User: The target is maleylacetoacetate isomerase from Mucoromycotina.

Target sequence: MATSDQKFVLYGYFRSSATWRVRIALAWKGIKYEYKPINLVKGEQKTEAHMALNSFKQVPVLVLPDGTVLVQSTAILEYLEEAYPENPLLPKDLVQRAVTRSILSEIACDMQPLQNTKVTFYVSNDADKRTEWANYWLTNGFDALEKHLAKTAGSYCVGDQVTFADCCLVPMAYNGFRYKVDMNAYPNIIRVLDNLEKLDAFKAAHAHAQSDCLPELVGKSMKDQ

Starting minibinder: QSFFEQVEEYMEEGKKLGSEASEKFKREAYELLDEYAESDDFDDDLEQKVLEPMKRLLEAAKN

Structure prediction before any mutation:
Amino acid sequence: MATSDQKFVLYGYFRSSATWRVRIALAWKGIKYEYKPINLVKGEQKTEAHMALNSFKQVPVLVLPDGTVLVQSTAILEYLEEAYPENPLLPKDLVQRAVTRSILSEIACDMQPLQNTKVTFYVSNDADKRTEWANYWLTNGFDALEKHLAKTAGSYCVGDQVTFADCCLVPMAYNGFRYKVDMNAYPNIIRVLDNLEKLDAFKAAHAHAQSDCLPELVGKSMKDQ
Amino acid sequence: QSFFEQVEEYMEEGKKLGSEASEKFKREAYELLDEYAESDDFDDDLEQKVLEPMKRLLEAAKN
Repeated sequence: MATSDQKFVLYGYFRSSATWRVRIALAWKGIKYEYKPINLVKGEQKTEAHMALNSFKQVPVLVLPDGTVLVQSTAILEYLEEAYPENPLLPKDLVQRAVTRSILSEIACDMQPLQNTKVTFYVSNDADKRTEWANYWLTNGFDALEKHLAKTAGSYCVGDQVTFADCCLVPMAYNGFRYKVDMNAYPNIIRVLDNLEKLDAFKAAHAHAQSDCLPELVGKSMKDQ
Repeated sequence: QSFFEQVEEYMEEGKKLGSEASEKFKREAYELLDEYAESDDFDDDLEQKVLEPMKRLLEAAKN
């Protein structure tokens, strides 16, 4: 039997919220992968990532070692949890599992879609106006999320176990800082973020640790954008 | 016509504008592509997420 060197392949972008969720899960579970970033800023390059984007029309894309293609970050998280149950990202308790998924859905379904370019560029071609839009709706979402975490959080979003909720929180909070939300208004969110940034998997998955990070962001925290 | 071919057409049209308008369109188009890649998770709606906004940026740069 031939030994396979095939790895997971992740197509994405360093500060894509959805890609970041998947990077955290892969790092948390100790799964090795090849990262293939798209380079949309230099648009004239025809890279493997650009060809994959043309075929799949989204990021992230996770290619399994057998060539199977998975899309949708939250579906990818569920696949990884079921296929690689060690270092779990869901609690065993049935109610805590539901709470975890409730926070995930609040972020992925209620908060992030309002930042999609089909929404924001419909609102305005002016970047300052898009920042105002994002600031308003992220503030609205973080107000609600802070109240939720006040009831559920221990060291992390749900008790003292790292879960899918933490995988979604970190990239969303990055956008909070990026779009100038007063994140210091949210002490439970900030405390959880501070705890998560100490963990090796979260350091490795951080947008500013990726090969496609912009030079001016390398070494900066999400708070220093 | 593929997504990249349409992007290339808009970029080439932008190059034909006057120097200031061309640079404005180029900057804004790259902001769009960065914002798309930053936040996108799902769907094959590149028309609404990228191509329509890029067309609007190009038309605004002509004015």

All structures and binding effects here are computed predictions, not experimental measurements.

What is the impact on binding of changing the binder's glutamate 38 to alanine and glutamine 48 to lysine?

Model: Predicted binding strength is essentially unaffected. Ala38 gives up a salt bridge to target Arg178 and hydrogen bonds to Ser17 and Tyr179, resting against Tyr13 and Arg15 instead. Position 48 loses contact with target Lys118. A new salt bridge from binder Asp40 to target Arg21 may compensate. The starting design remains the current lead.

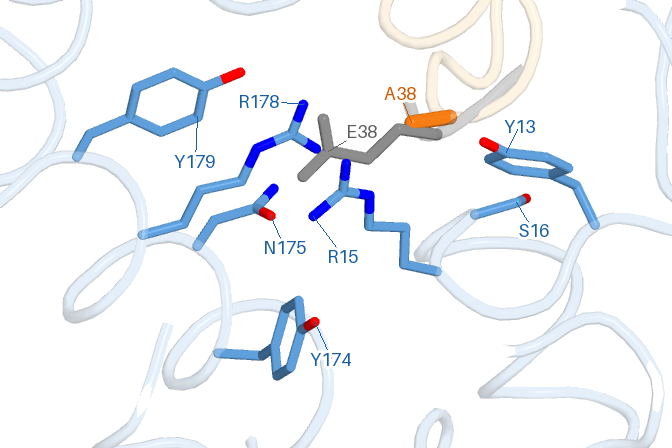
Glutamate 38 to alanine, with the old side chain gray, the new one orange, and target residues including Tyr13, Arg15 and Arg178 blue. Dashes in these pictures mark polar contacts in a single prediction; the text follows the consensus of the predictions, so the two can differ.

User: Does the tyrosine 36 to aspartate variant outperform the current lead?

Model: No, it is predicted to underperform. Tyr36 lies against target Leu40 and Leu53, a greasy surface that probably suits a short, charged side chain poorly. The variant cannot be placed reliably.

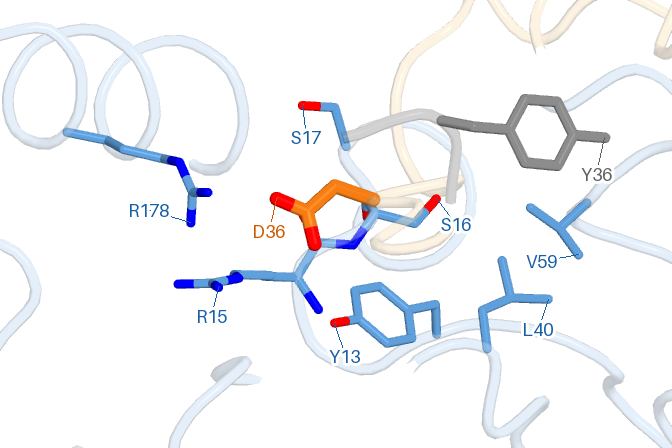
Tyrosine 36 to aspartate, overlaid on the earlier pose, near target Tyr13, Leu40 and Val59.

User: Is binding tighter or looser with alanine 37 to lysine and glutamate 38 to phenylalanine?

Model: Looser, by prediction. Ala37 nestles against target Tyr13, and Glu38 pairs with target Arg178. Crowding or added positive charge could be responsible, but the variant's placement is uncertain and neither replacement is isolated.

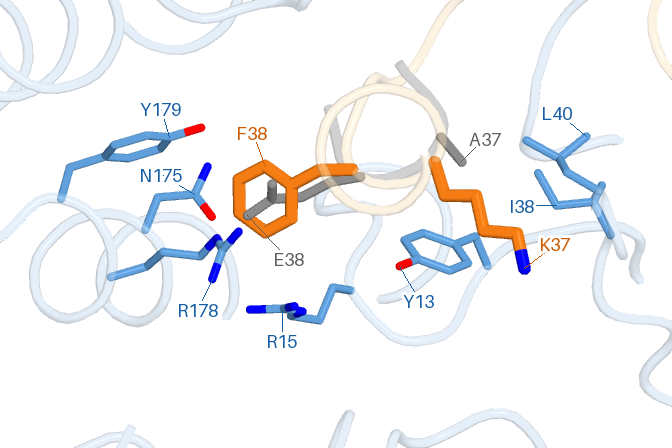
Alanine 37 to lysine and glutamate 38 to phenylalanine, near target Tyr13, Arg15 and Arg178.

User: If we introduce phenylalanine 3 to tyrosine and aspartate 43 to leucine, should the binder improve?

Model: No, expect a decline. Phe3 hydrogen-bonds through its backbone to target Asn54, and Asp43 forms a salt bridge with target Lys118. Leucine cannot keep that bridge, though without a dependable structure the cause stays open.

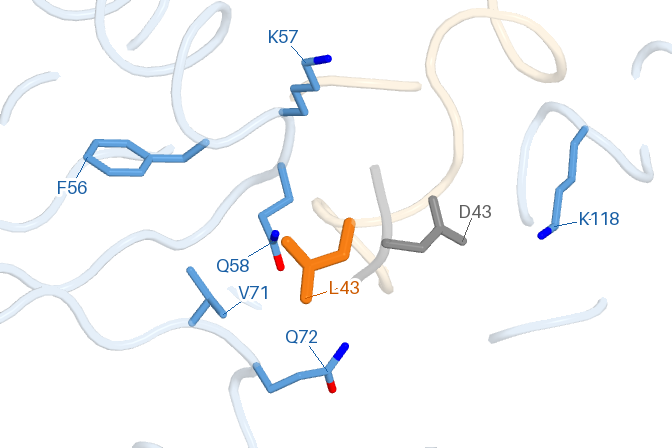
Aspartate 43 to leucine, overlaid on the earlier pose, near target Lys57 and Lys118.

User: Verdict on glutamate 38 to serine with serine 39 to glycine?

Model: Strongly beneficial in the predictions, and this becomes the current lead. Ser38, ending the second helix, hydrogen-bonds to target Arg178 in place of the salt bridge, while Gly39 drops the loop's bonds to target Gln112 and Gln115. The binder shifts, and its Asp40 gains hydrogen bonds to target Val59, Gln112 and Asn116. Smaller residues may let the loop settle better, though neither replacement can take sole credit.

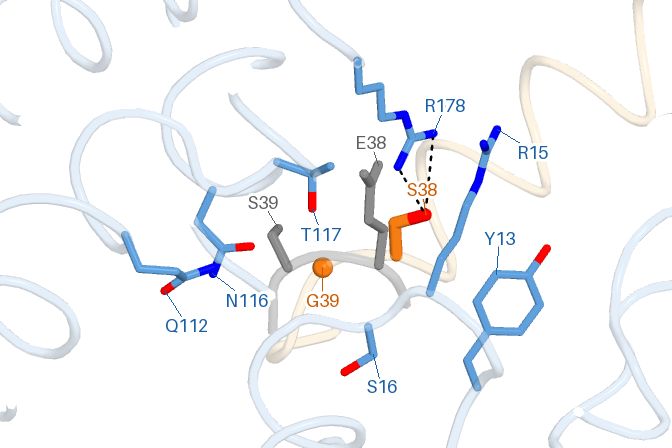
Glutamate 38 to serine and serine 39 to glycine, near target Gln112, Asn116 and Arg178.

User: Does serine 38 to methionine do anything to binding at all?

Model: Yes, it weakens predicted binding. Methionine leans on target Arg15 and Arg178 but forfeits serine's hydrogen bond, suggesting that nonpolar bulk is a poor trade here.

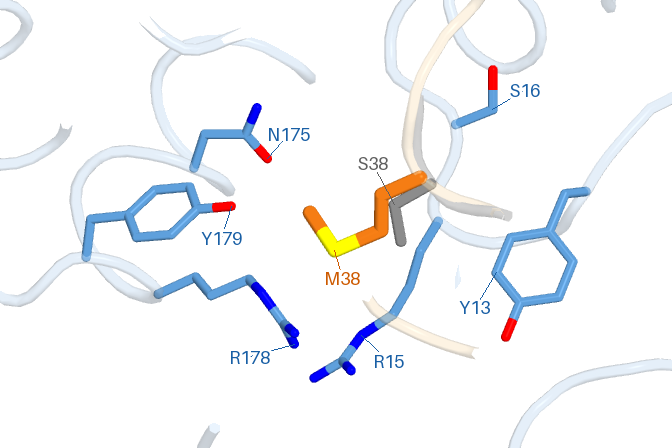
Serine 38 to methionine, beside target Arg15 and Arg178.

User: Identify the impact of glutamate 47 to lysine.

Model: Computed binding strength is about the same, so the current lead stays. This third-helix position loses its salt bridge to target Lys57 and only grazes Asn54, so that bridge appears dispensable.

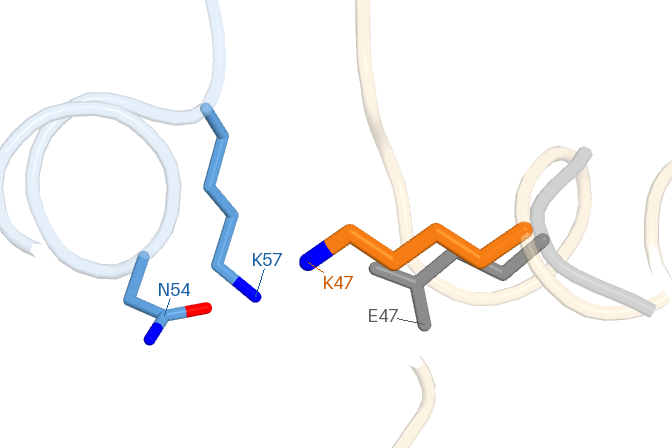
Glutamate 47 to lysine, with target Asn54 and Lys57.

User: Does valine 7 to tryptophan with phenylalanine 42 to isoleucine outperform the current lead?

Model: No, it is expected to underperform. In the loop, Phe42 touches target Leu53, Lys57, Gln58 and Val59; isoleucine holds only Val59, and the binder shifts. Val7 skims target Leu40, while Trp7 finds no lasting partner. Losing the ring's broad contact plausibly hurts, but tryptophan may contribute.

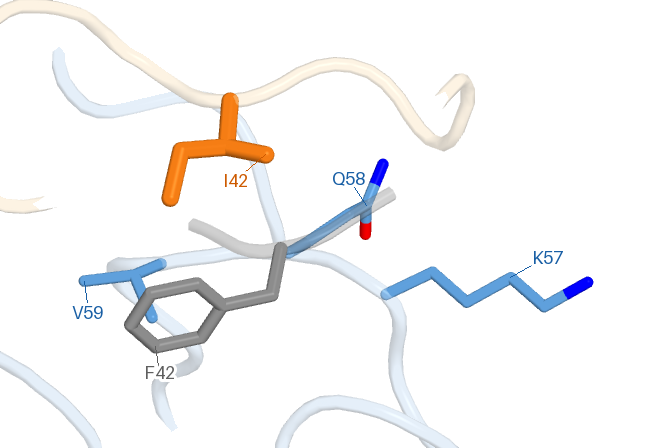
Phenylalanine 42 to isoleucine, with the old binder overlaid on the new pose, beside target Lys57, Gln58 and Val59.

User: Is the aspartate 34 to leucine variant a tighter or a looser binder?

Model: Much looser, as modelled. Asp34, in the second helix, forms salt bridges with target Arg15 and Arg178 and a hydrogen bond with Tyr13. Leucine can make none of these, which probably explains why no reliable binding arrangement emerges.

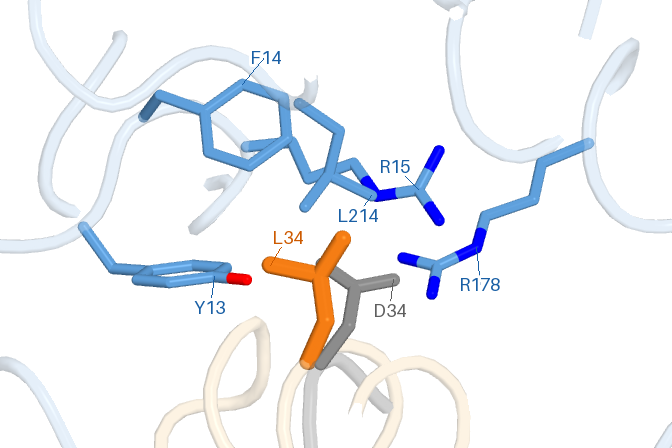
Aspartate 34 to leucine, overlaid on the earlier pose, among target Tyr13, Arg15 and Arg178.

User: Should we expect improvement from leucine 32 to alanine and aspartate 40 to alanine?

Model: No, expect a decline. Ala32 still touches target Phe121. Ala40 keeps the backbone bond to target Val59 but loses hydrogen bonds to Ser16, Gln112 and Asn116. That loss is a plausible cause, although the replacements are not separated.

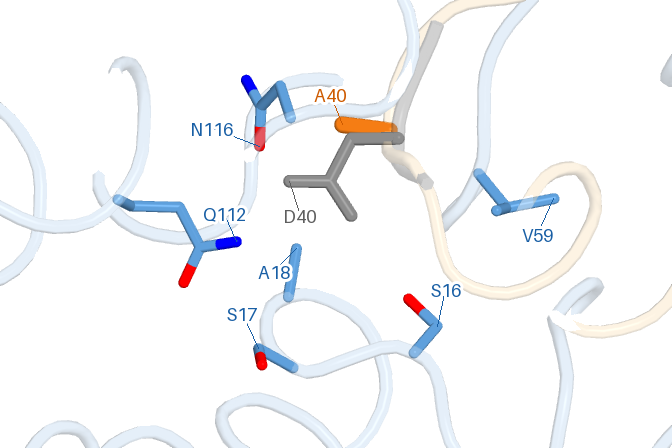
Aspartate 40 to alanine, near target Ser16, Val59 and Gln112.

User: Verdict on glutamate 5 to tyrosine?

Model: Neutral by prediction, so it is not kept. Glu5, in the first helix, has no stable target contact, and tyrosine merely brushes target Gln45.

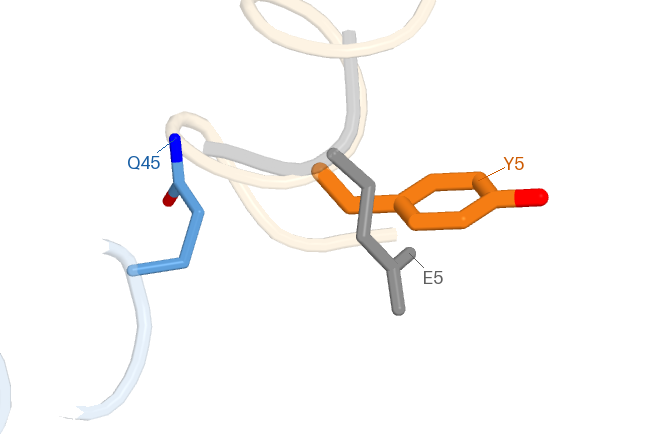
Glutamate 5 to tyrosine, near target Gln45.

User: Does leucine 33 to isoleucine with aspartate 40 to tyrosine affect binding at all?

Model: Yes, it greatly weakens modelled binding. Ile33 retains target Leu40 and adds Val41. Tyr40 reaches target Gln72 but loses hydrogen bonds to Ser16, Gln112 and Asn116. A large ring may fit this polar site badly, though isoleucine could share the blame.

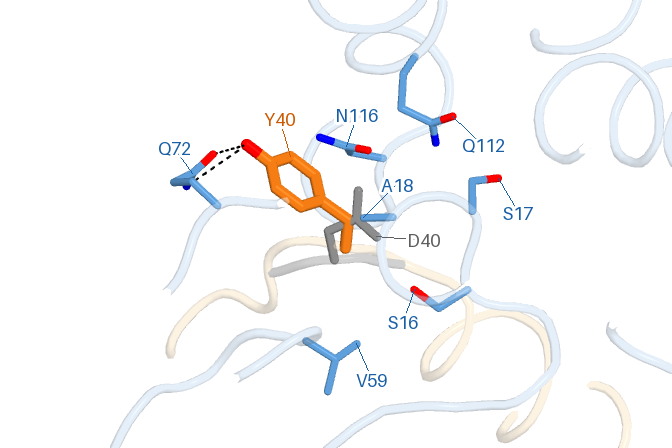
Aspartate 40 to tyrosine, among target Ala18, Gln72 and Asn116.

User: What is the impact of phenylalanine 4 to serine?

Model: Predicted binding strength increases, making this the current lead. Phe4, in the first helix, rests against target Leu40, His50 and Leu53, whereas serine scarcely reaches His50. The contacts do not explain the gain.

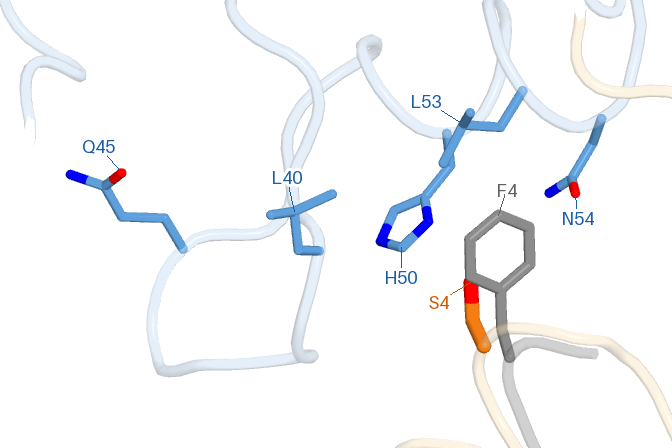
Phenylalanine 4 to serine, near target Leu40, His50 and Leu53.

User: Does proline 53 to glutamate outperform the current lead?

Model: Yes, it is predicted to, and it is carried forward. Proline only grazes target Asn125, while glutamate forms a salt bridge with Arg130. Binder Asp40 also gains contact with target Ala18. The charge pair probably helps, and removing proline may steady the third helix.

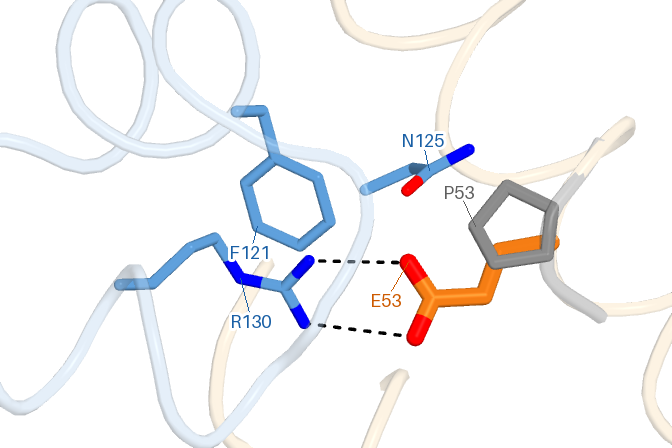
Proline 53 to glutamate, with target Phe121, Asn125 and Arg130.

User: Tighter or looser with glutamate 35 to tryptophan?

Model: Looser, as computed. Glu35 touches target Phe121 and pairs with Arg130. Tryptophan lies against both and Tyr179, but Arg130 loses its salt bridges to binder positions 35 and 53. The added surface apparently cannot repay those losses.

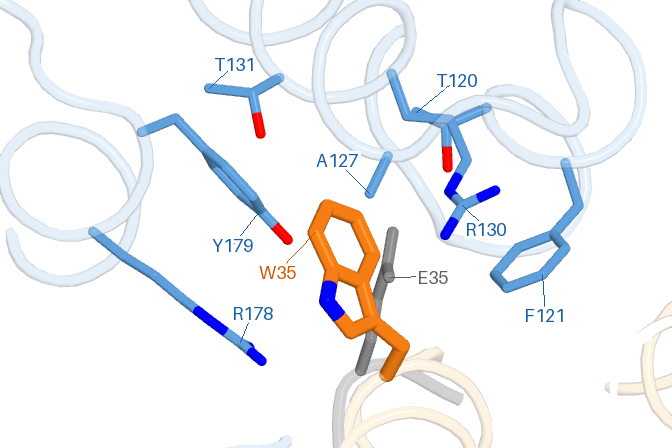
Glutamate 35 to tryptophan, near target Phe121, Arg130 and Tyr179.

User: Would serine 38 to tyrosine with aspartate 40 to histidine improve the binder?

Model: No, expect a steep decline. Tyr38 trades serine's hydrogen bond for contact with target Arg15, Tyr174, Asn175 and Arg178. Of aspartate's network, His40 retains only the backbone bond to target Val59. Either could be costly.

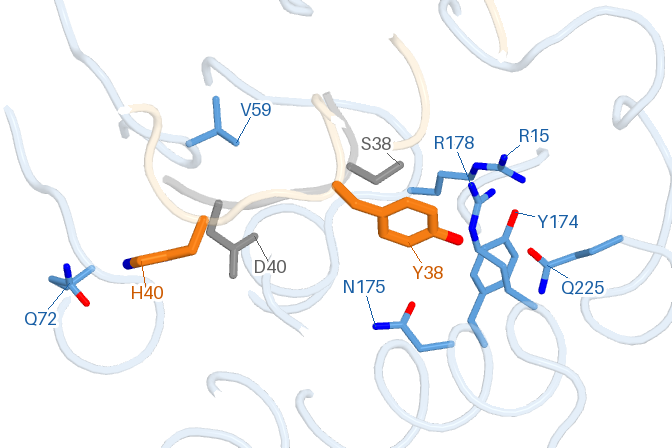
Serine 38 to tyrosine and aspartate 40 to histidine, near target Arg15, Val59 and Arg178.

User: Verdict on serine 38 to tyrosine alone?

Model: Strongly detrimental in the predictions, even without histidine. Tyrosine still hydrogen-bonds to target Arg178, but binder Asp40 loses its hold on target Ser16 and Ala18. Bulk at position 38 seems to disturb the neighboring loop.

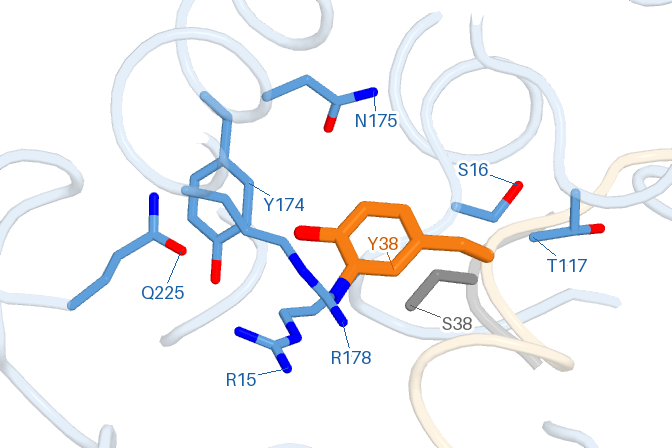
Serine 38 to tyrosine, among target Arg15, Tyr174, Asn175 and Arg178.

User: Which design is best overall?

Model: The one combining phenylalanine 4 to serine, glutamate 38 to serine, serine 39 to glycine and proline 53 to glutamate. Its predicted binding is far better than the starting design's.

Final sequence: QSFSEQVEEYMEEGKKLGSEASEKFKREAYELLDEYASGDDFDDDLEQKVLEEMKRLLEAAKN

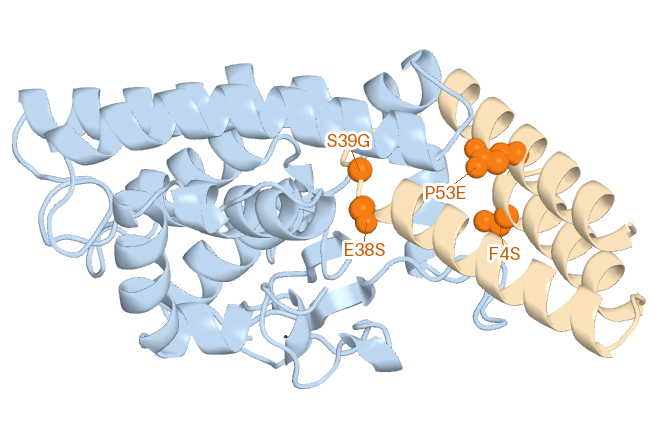
The final complex, with the target pale blue, the binder pale orange, and side chains that differ from the start as orange spheres.

User: What does this target want from a binder?

Model: The predictions favor well-placed acidic side chains: Asp34 against target Tyr13, Arg15 and Arg178; Glu35 and Glu53 against target Arg130; and Asp40 hydrogen-bonded to target Ser16 and Gln112. They also favor small residues entering the loop, as with Ser38 and Gly39, and serine over phenylalanine at binder position 4.

Nonpolar contact comes from binder Leu33 and Tyr36 on target Leu40, binder Phe42 across target Lys57 to Val59, and binder Leu32, Leu46 and Val50 around target Phe121.

On the binder, the predictions argue against bulk at 38, hydrophobic replacements at 34 or 35, and aspartate at 36. Replacing Asp40 or Phe42 also looks unfavorable, although that evidence comes only from paired replacements.